# Designing a minibinder against type III pantothenate kinase

The target is type III pantothenate kinase from Nitrospirota: MNLIAIDIGNSSIDMGFFIEEELFVQKIDTNPLLQSSEYSALFAGFMREKNIDKMPEGVIISSVVPGHTDAVKKACRALSKKEPVVLTHKMKTGIDFRIEEPEKLGTDRIAAAAGACGLFGAPVAVIDFGTATTLNFIGSGNKYKGGAIMPGLGLMRNSLFSDTAQLPDVTVSKPVSPLGKDTAECIRSGIVYGTAGAVERIISEAEKTEGENFKVVVTGGNAEFILPFLRKVDHSEPALVLKGLRFIYSLSDRRNA

The starting design is a 63-residue minibinder: GLKPVNDDDFKEFFEFLAKLYDEDPDELYDEAKKRYEERKKKGDMTFADVFDIFMEVYEEKNR

Predicted complex (target, then binder):
Amino acid sequence: MNLIAIDIGNSSIDMGFFIEEELFVQKIDTNPLLQSSEYSALFAGFMREKNIDKMPEGVIISSVVPGHTDAVKKACRALSKKEPVVLTHKMKTGIDFRIEEPEKLGTDRIAAAAGACGLFGAPVAVIDFGTATTLNFIGSGNKYKGGAIMPGLGLMRNSLFSDTAQLPDVTVSKPVSPLGKDTAECIRSGIVYGTAGAVERIISEAEKTEGENFKVVVTGGNAEFILPFLRKVDHSEPALVLKGLRFIYSLSDRRNA
Amino acid sequence: GLKPVNDDDFKEFFEFLAKLYDEDPDELYDEAKKRYEERKKKGDMTFADVFDIFMEVYEEKNR
Repeated sequence: MNLIAIDIGNSSIDMGFFIEEELFVQKIDTNPLLQSSEYSALFAGFMREKNIDKMPEGVIISSVVPGHTDAVKKACRALSKKEPVVLTHKMKTGIDFRIEEPEKLGTDRIAAAAGACGLFGAPVAVIDFGTATTLNFIGSGNKYKGGAIMPGLGLMRNSLFSDTAQLPDVTVSKPVSPLGKDTAECIRSGIVYGTAGAVERIISEAEKTEGENFKVVVTGGNAEFILPFLRKVDHSEPALVLKGLRFIYSLSDRRNA
Repeated sequence: GLKPVNDDDFKEFFEFLAKLYDEDPDELYDEAKKRYEERKKKGDMTFADVFDIFMEVYEEKNR
């Protein structure tokens, strides 16, 4: 199935072109908001660059940024001549979400959970190192068990810089030691080792609470900075949300009708 | 998108769009080029403008 899957996030818009057995990903900054024709031209230009000369059969969009959804939706409709599917919590995902407010769960987290289960099987813990660091736990029987949200590496860095008098703006990178010998290395160590430690602790506590061992699947733009400091990662999948969107699209009756 | 286009960019991108939509570019190009030249006189053109021009002539042909 040739498909365009789009993840509109707080920091970036990821556009996945699933063409036969290949995935081509175009990333653009979420801000500023562009006109619909500008998004259409960017999509078509990327297709030209990648020699994608046949229109994909469908479009699915996940958005956690409501103000962008209409422009991107119009762009995809104009380009593909297909009505885009916009992911909601009400759609079939293959995941049993028994939580208090499923409508408030970000559709990127829904798609990542569906992707992890489809690719690797439950039980699975999905760790997304994005703008926020999120954890989502799917137990046996594809039952969503809950999750956690904490600031991502960039947010941690920015808060130390913007909300203190003397701490510098530090580039996020891999620390050379857990014991920093200048302020920048102290900040890097705290952010990176702290995030790795927090993630591992939450997974350990979740395994105790649920009585299940979770496969650990990692994604997100900041994963590269944390991966070397995690003790156990079963899979690293940079395109997890996009692959989850493809899986959810395949569950829709529009393919089988 | 926002990148300025020259005449070669216009032609090449227009031809790609035509191929993408299973259209013969020669059937659409003369009218598209006329609109491109008219709008180019009013300011710099972008790939978004080329896309808009293509869709105008495409939709008029396929109305």

The site spans two target helices and nearby loops, mixing nonpolar residues (Ala44, Met47, Ile52, Met55, Leu79) with charged ones (Glu38, Arg48, Asp53, Lys81). The binder initially meets it with Phe13, Phe16, Lys19, Leu20 and Tyr21 from helix 1, and Ala48, Phe51 and Tyr58 from helix 3.

All structures and binding changes here are computed, not measured in a laboratory. Each step makes one substitution in the baseline, the best binder so far.

## Step 1: K11R

What is the expected affinity change with K11R?

None to speak of, so the baseline stays. Neither lysine nor arginine at this helix 1 position keeps in touch with the target. Elsewhere, binder Tyr58 loses its hydrogen bond to target Lys81 at no evident cost.

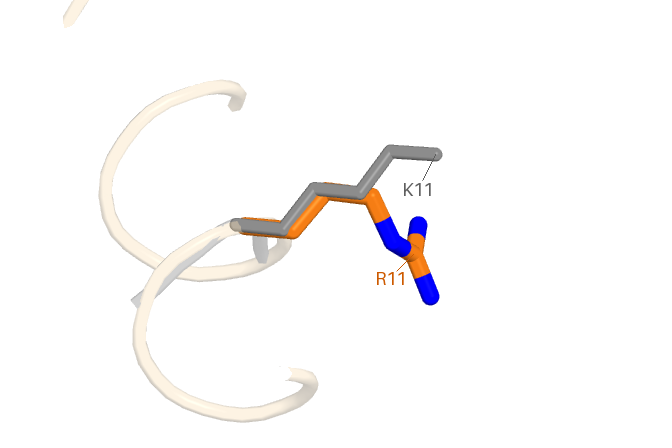
K11R, with the old side chain in gray and the new in orange; target residues, blue in close-ups, are too distant to appear here. These views use one predicted model apiece and draw its polar contacts as dashes; the discussion ignores those that don't recur across predictions.

## Step 2: L2Y

True or false: the L2Y variant is predicted to bind less tightly than the baseline?

False; predicted binding is roughly equal, and Leu2 stays. This binder loop residue only grazes target Glu38, and tyrosine finds no lasting contact. Binder Tyr21 and Tyr58 also let go of target Lys81, with little apparent effect.

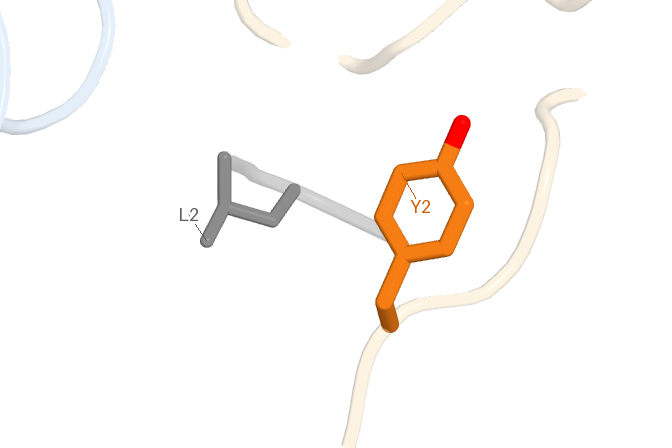
L2Y, with the old binder laid onto the new pose and no target residue near enough to draw.

## Step 3: F13L

With F13L, does the modelled binder hold onto the target any differently?

Yes, its predicted hold is far weaker, so Phe13 stays. This helix 1 ring lies against target Ala44 and Arg48, whereas the leucine variant cannot be placed reliably. A flat ring may suit the surface formed by a small alanine and a long arginine better than branched leucine does.

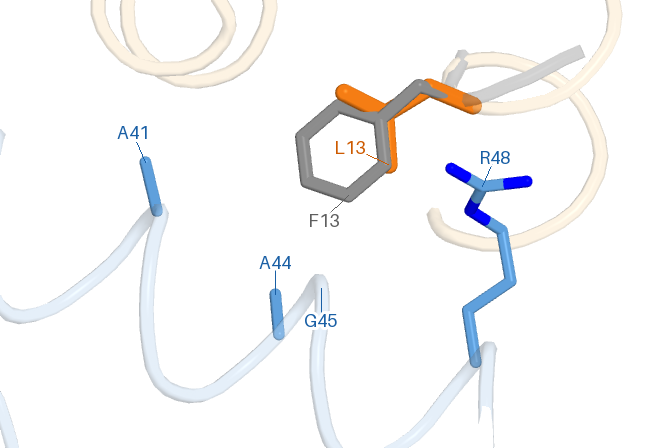
F13L beside target Ala41, Ala44, Gly45 and Arg48.

## Step 4: F16L

Is F16L expected to give the target a stronger partner than the baseline?

No, a much weaker one is predicted, and the substitution is dropped. Phe16, on binder helix 1, nestles among target Met47, Arg48, Ile52 and Asp53. With leucine, no dependable binding arrangement emerges, perhaps because the smaller side chain cannot cover that patch.

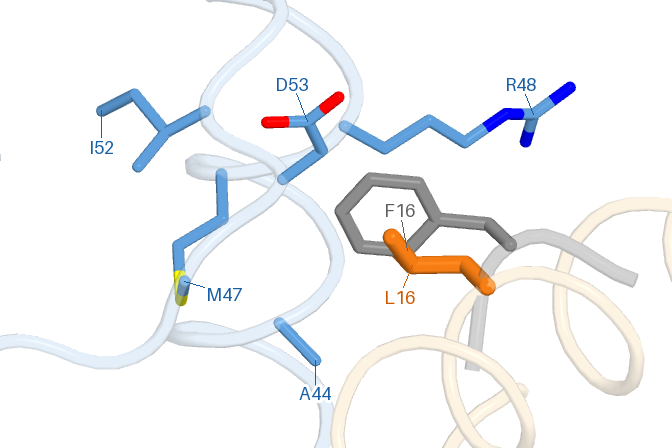
F16L among target Ala44, Met47, Arg48, Ile52 and Asp53.

## Step 5: F16I

What does F16I do to predicted affinity?

It reduces it sharply, so Phe16 remains. The ring's fit against target Met47 and its neighbours again gives way to an uncertain placement. Isoleucine and leucine are both hydrophobic, which suggests that greasiness alone is not enough here.

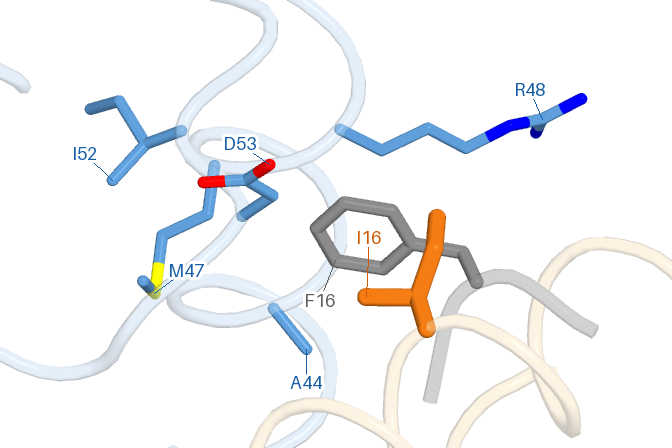
F16I with target Ala44, Met47, Arg48, Ile52 and Asp53.

## Step 6: E59D

What change in affinity is expected from E59D?

An increase, and this variant becomes the baseline. Glu59, on binder helix 3, has no steady partner on the target, but Asp59 forms a salt bridge with target Lys81, while binder Tyr58 gives up its hydrogen bond to that lysine. The charge is unchanged, so the shorter side chain probably positions it better.

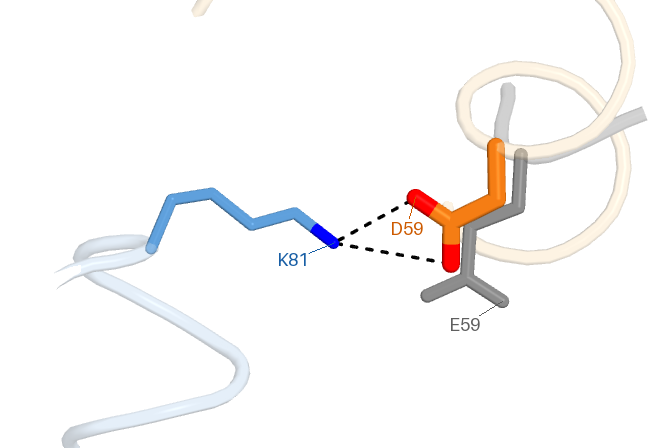
E59D next to target Lys81.

## Step 7: L20V

True or false: L20V loosens predicted binding?

True, so Leu20 is kept. From binder helix 1, leucine reaches target Met47, Asp53, Lys54 and Met55. Valine keeps all but Lys54, and neighbouring binder Tyr21 loses contact with target Met55. Valine seems too short to fill this space.

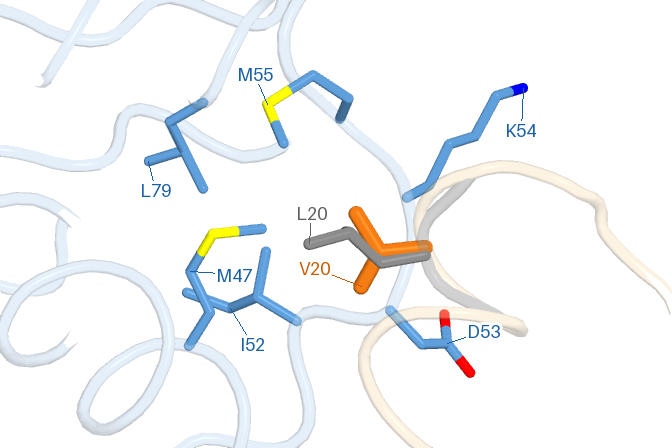
L20V amid target Met47, Ile52, Asp53, Lys54, Met55 and Leu79.

## Step 8: F47Y

Does swapping in F47Y alter the binder's computed grip?

Not really, and the baseline is unchanged. Either ring at this helix 3 position merely brushes target Ala41 and Arg48, and the added hydroxyl appears to find nothing useful to do.

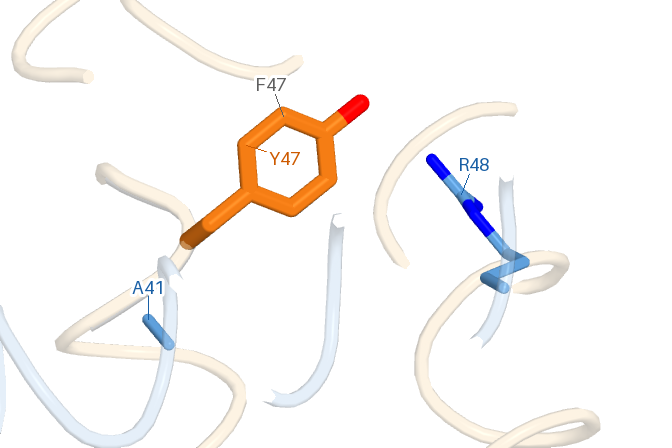
F47Y near target Ala41 and Arg48.

## Step 9: L20F

Does L20F make a stronger predicted partner for the target?

No, a far weaker one, and it is set aside. Leucine's contacts with target Met47 and the Asp53 to Met55 loop give way to a complex with no trustworthy geometry. Since smaller valine also fares worse, this spot seems selective for size and shape, with phenylalanine probably too bulky.

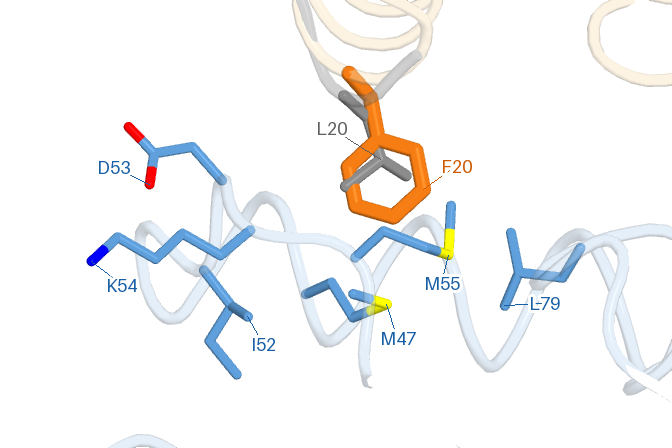
L20F with target Met47, Ile52, Asp53, Lys54, Met55 and Leu79.

## Step 10: D52N

How does D52N affect modelled affinity?

It raises it, and Asn52 joins Asp59 in the baseline. Before and after, this helix 3 residue only skims target Ser37, so its own contacts do not explain the gain. Elsewhere, binder Leu2 now settles against target Glu38. Removing a negative charge near that acidic residue may help.

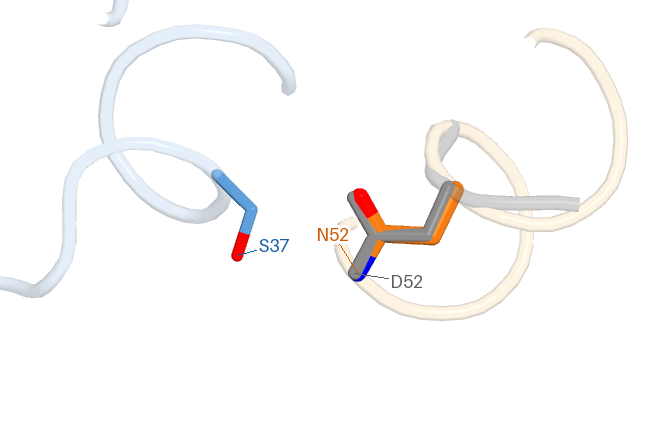
D52N beside target Ser37.

## Step 11: F16R

What affinity change is predicted for F16R?

A large decrease, so the baseline keeps Phe16. The arginine variant has no reliable position on the target. A flexible, positive side chain is plausibly a poor replacement for a ring lying against nonpolar target Met47 and Ile52 and positive Arg48.

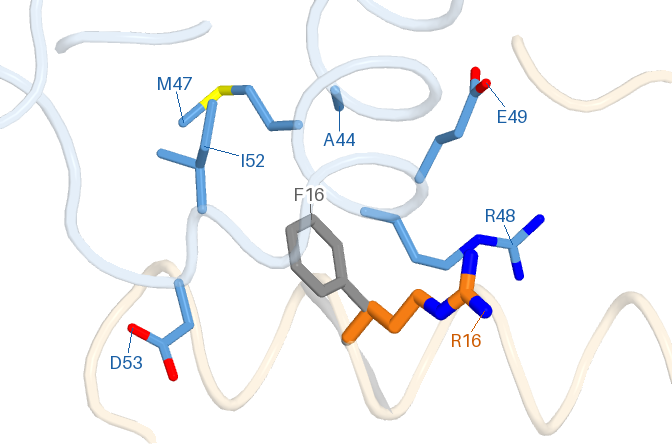
F16R laid onto the earlier design's pose, with target Ala44, Met47, Arg48, Glu49, Ile52 and Asp53.

## Step 12: K19L

True or false: the K19L variant is expected to bind less tightly than the baseline?

True, by a wide margin, and Lys19 stays. Both side chains rest against target Asp53 from helix 1, but only lysine can form a salt bridge with it. Losing that charge pair is the likely cause, although binder Met55 also slips away from target Lys81.

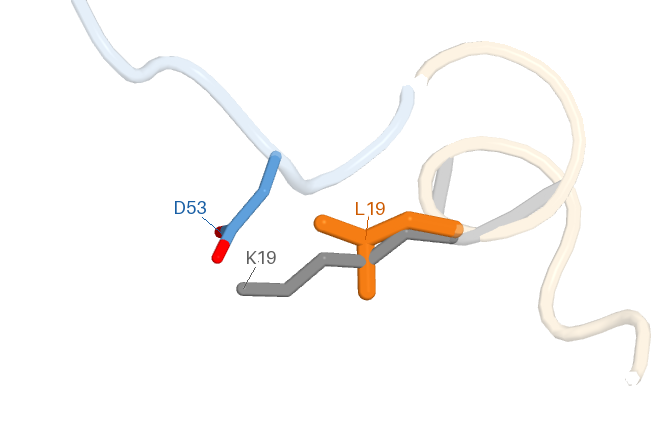
K19L next to target Asp53.

## Step 13: Y21W

With Y21W in place, is the predicted hold any different?

Yes, it weakens, so Tyr21 is retained. In the baseline, this helix 1 tyrosine touches target Met55 and Lys81 and hydrogen-bonds to the backbone of target Leu79. Tryptophan keeps the bond and the Lys81 contact but leans on Leu79 instead of Met55. Meanwhile, target Lys81 loses its packing with binder Met55 and Tyr58 and its salt bridge with binder Asp59. The larger ring may unsettle this cluster.

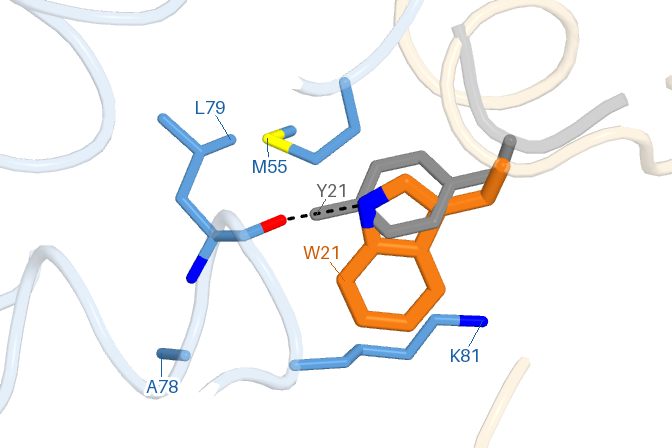
Y21W among target Met55, Ala78, Leu79 and Lys81.

## Step 14: F13S

Would F13S be expected to give the target a stronger partner?

No, the prediction is a weaker one, and Phe13 stays. Serine loses target Ala44 and hardly reaches Arg48. Binder Phe47 picks up target Ala44 and Gly45, and binder Phe16 gains target Asn51, but binder Leu2 leaves target Leu34 and Glu38, and binder Ala48 leaves target Ser37. The setback is milder than with leucine, possibly because tiny serine lets Phe47 partly stand in for the missing ring.

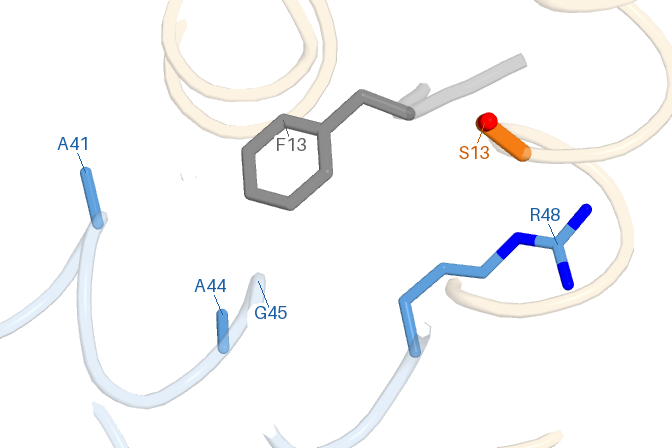
F13S with target Ala41, Ala44, Gly45 and Arg48.

## Step 15: F16Y

What does F16Y do to computed affinity?

It leaves it about the same, and the baseline stands. Tyrosine still lies against target Met47 and Arg48, trading the packing on Ile52 and Asp53 for hydrogen bonds to the backbone of target Arg48 and Ile52. Set beside leucine, isoleucine and arginine, this suggests that the aromatic ring is what matters.

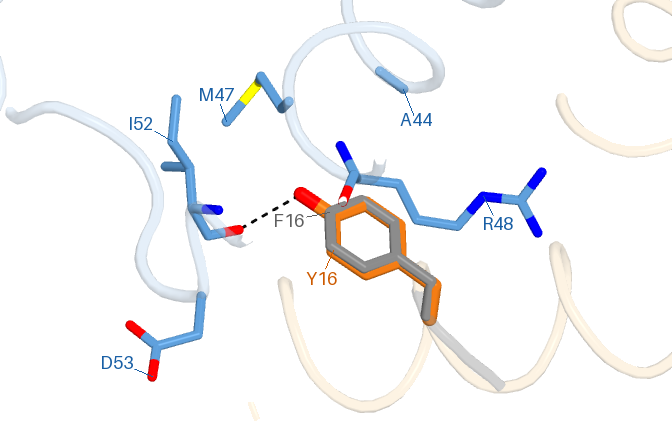
F16Y beside target Ala44, Met47, Arg48, Ile52 and Asp53.

## What does this target want from a binder?

The best design carries E59D and D52N and is predicted to bind far better than the start, with a confidently modelled interface: GLKPVNDDDFKEFFEFLAKLYDEDPDELYDEAKKRYEERKKKGDMTFADVFNIFMEVYDEKNR

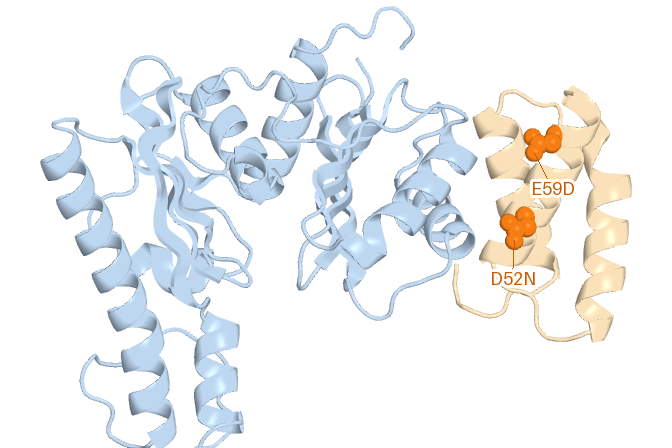
The final complex, with the target in pale blue, the binder in pale orange and the side chains changed by D52N and E59D as orange spheres.

On binder helix 1, the predictions favor phenylalanine at 13 against target Ala44 and Arg48, phenylalanine or tyrosine at 16 against target Met47, lysine at 19 paired with target Asp53, leucine at 20, and tyrosine over tryptophan at 21.

On helix 3, they favor neutral asparagine at 52 and a short acid at 59 to pair with target Lys81. Binder Ala48, Phe51, Met55 and Tyr58 also line the interface, but their preferences are untested. The substitutions tried at binder positions 2, 11 and 47 make little difference.

The predictions argue against removing the rings at 13 and 16, giving up the salt bridge at 19, shrinking or enlarging Leu20, and adding bulk at 21.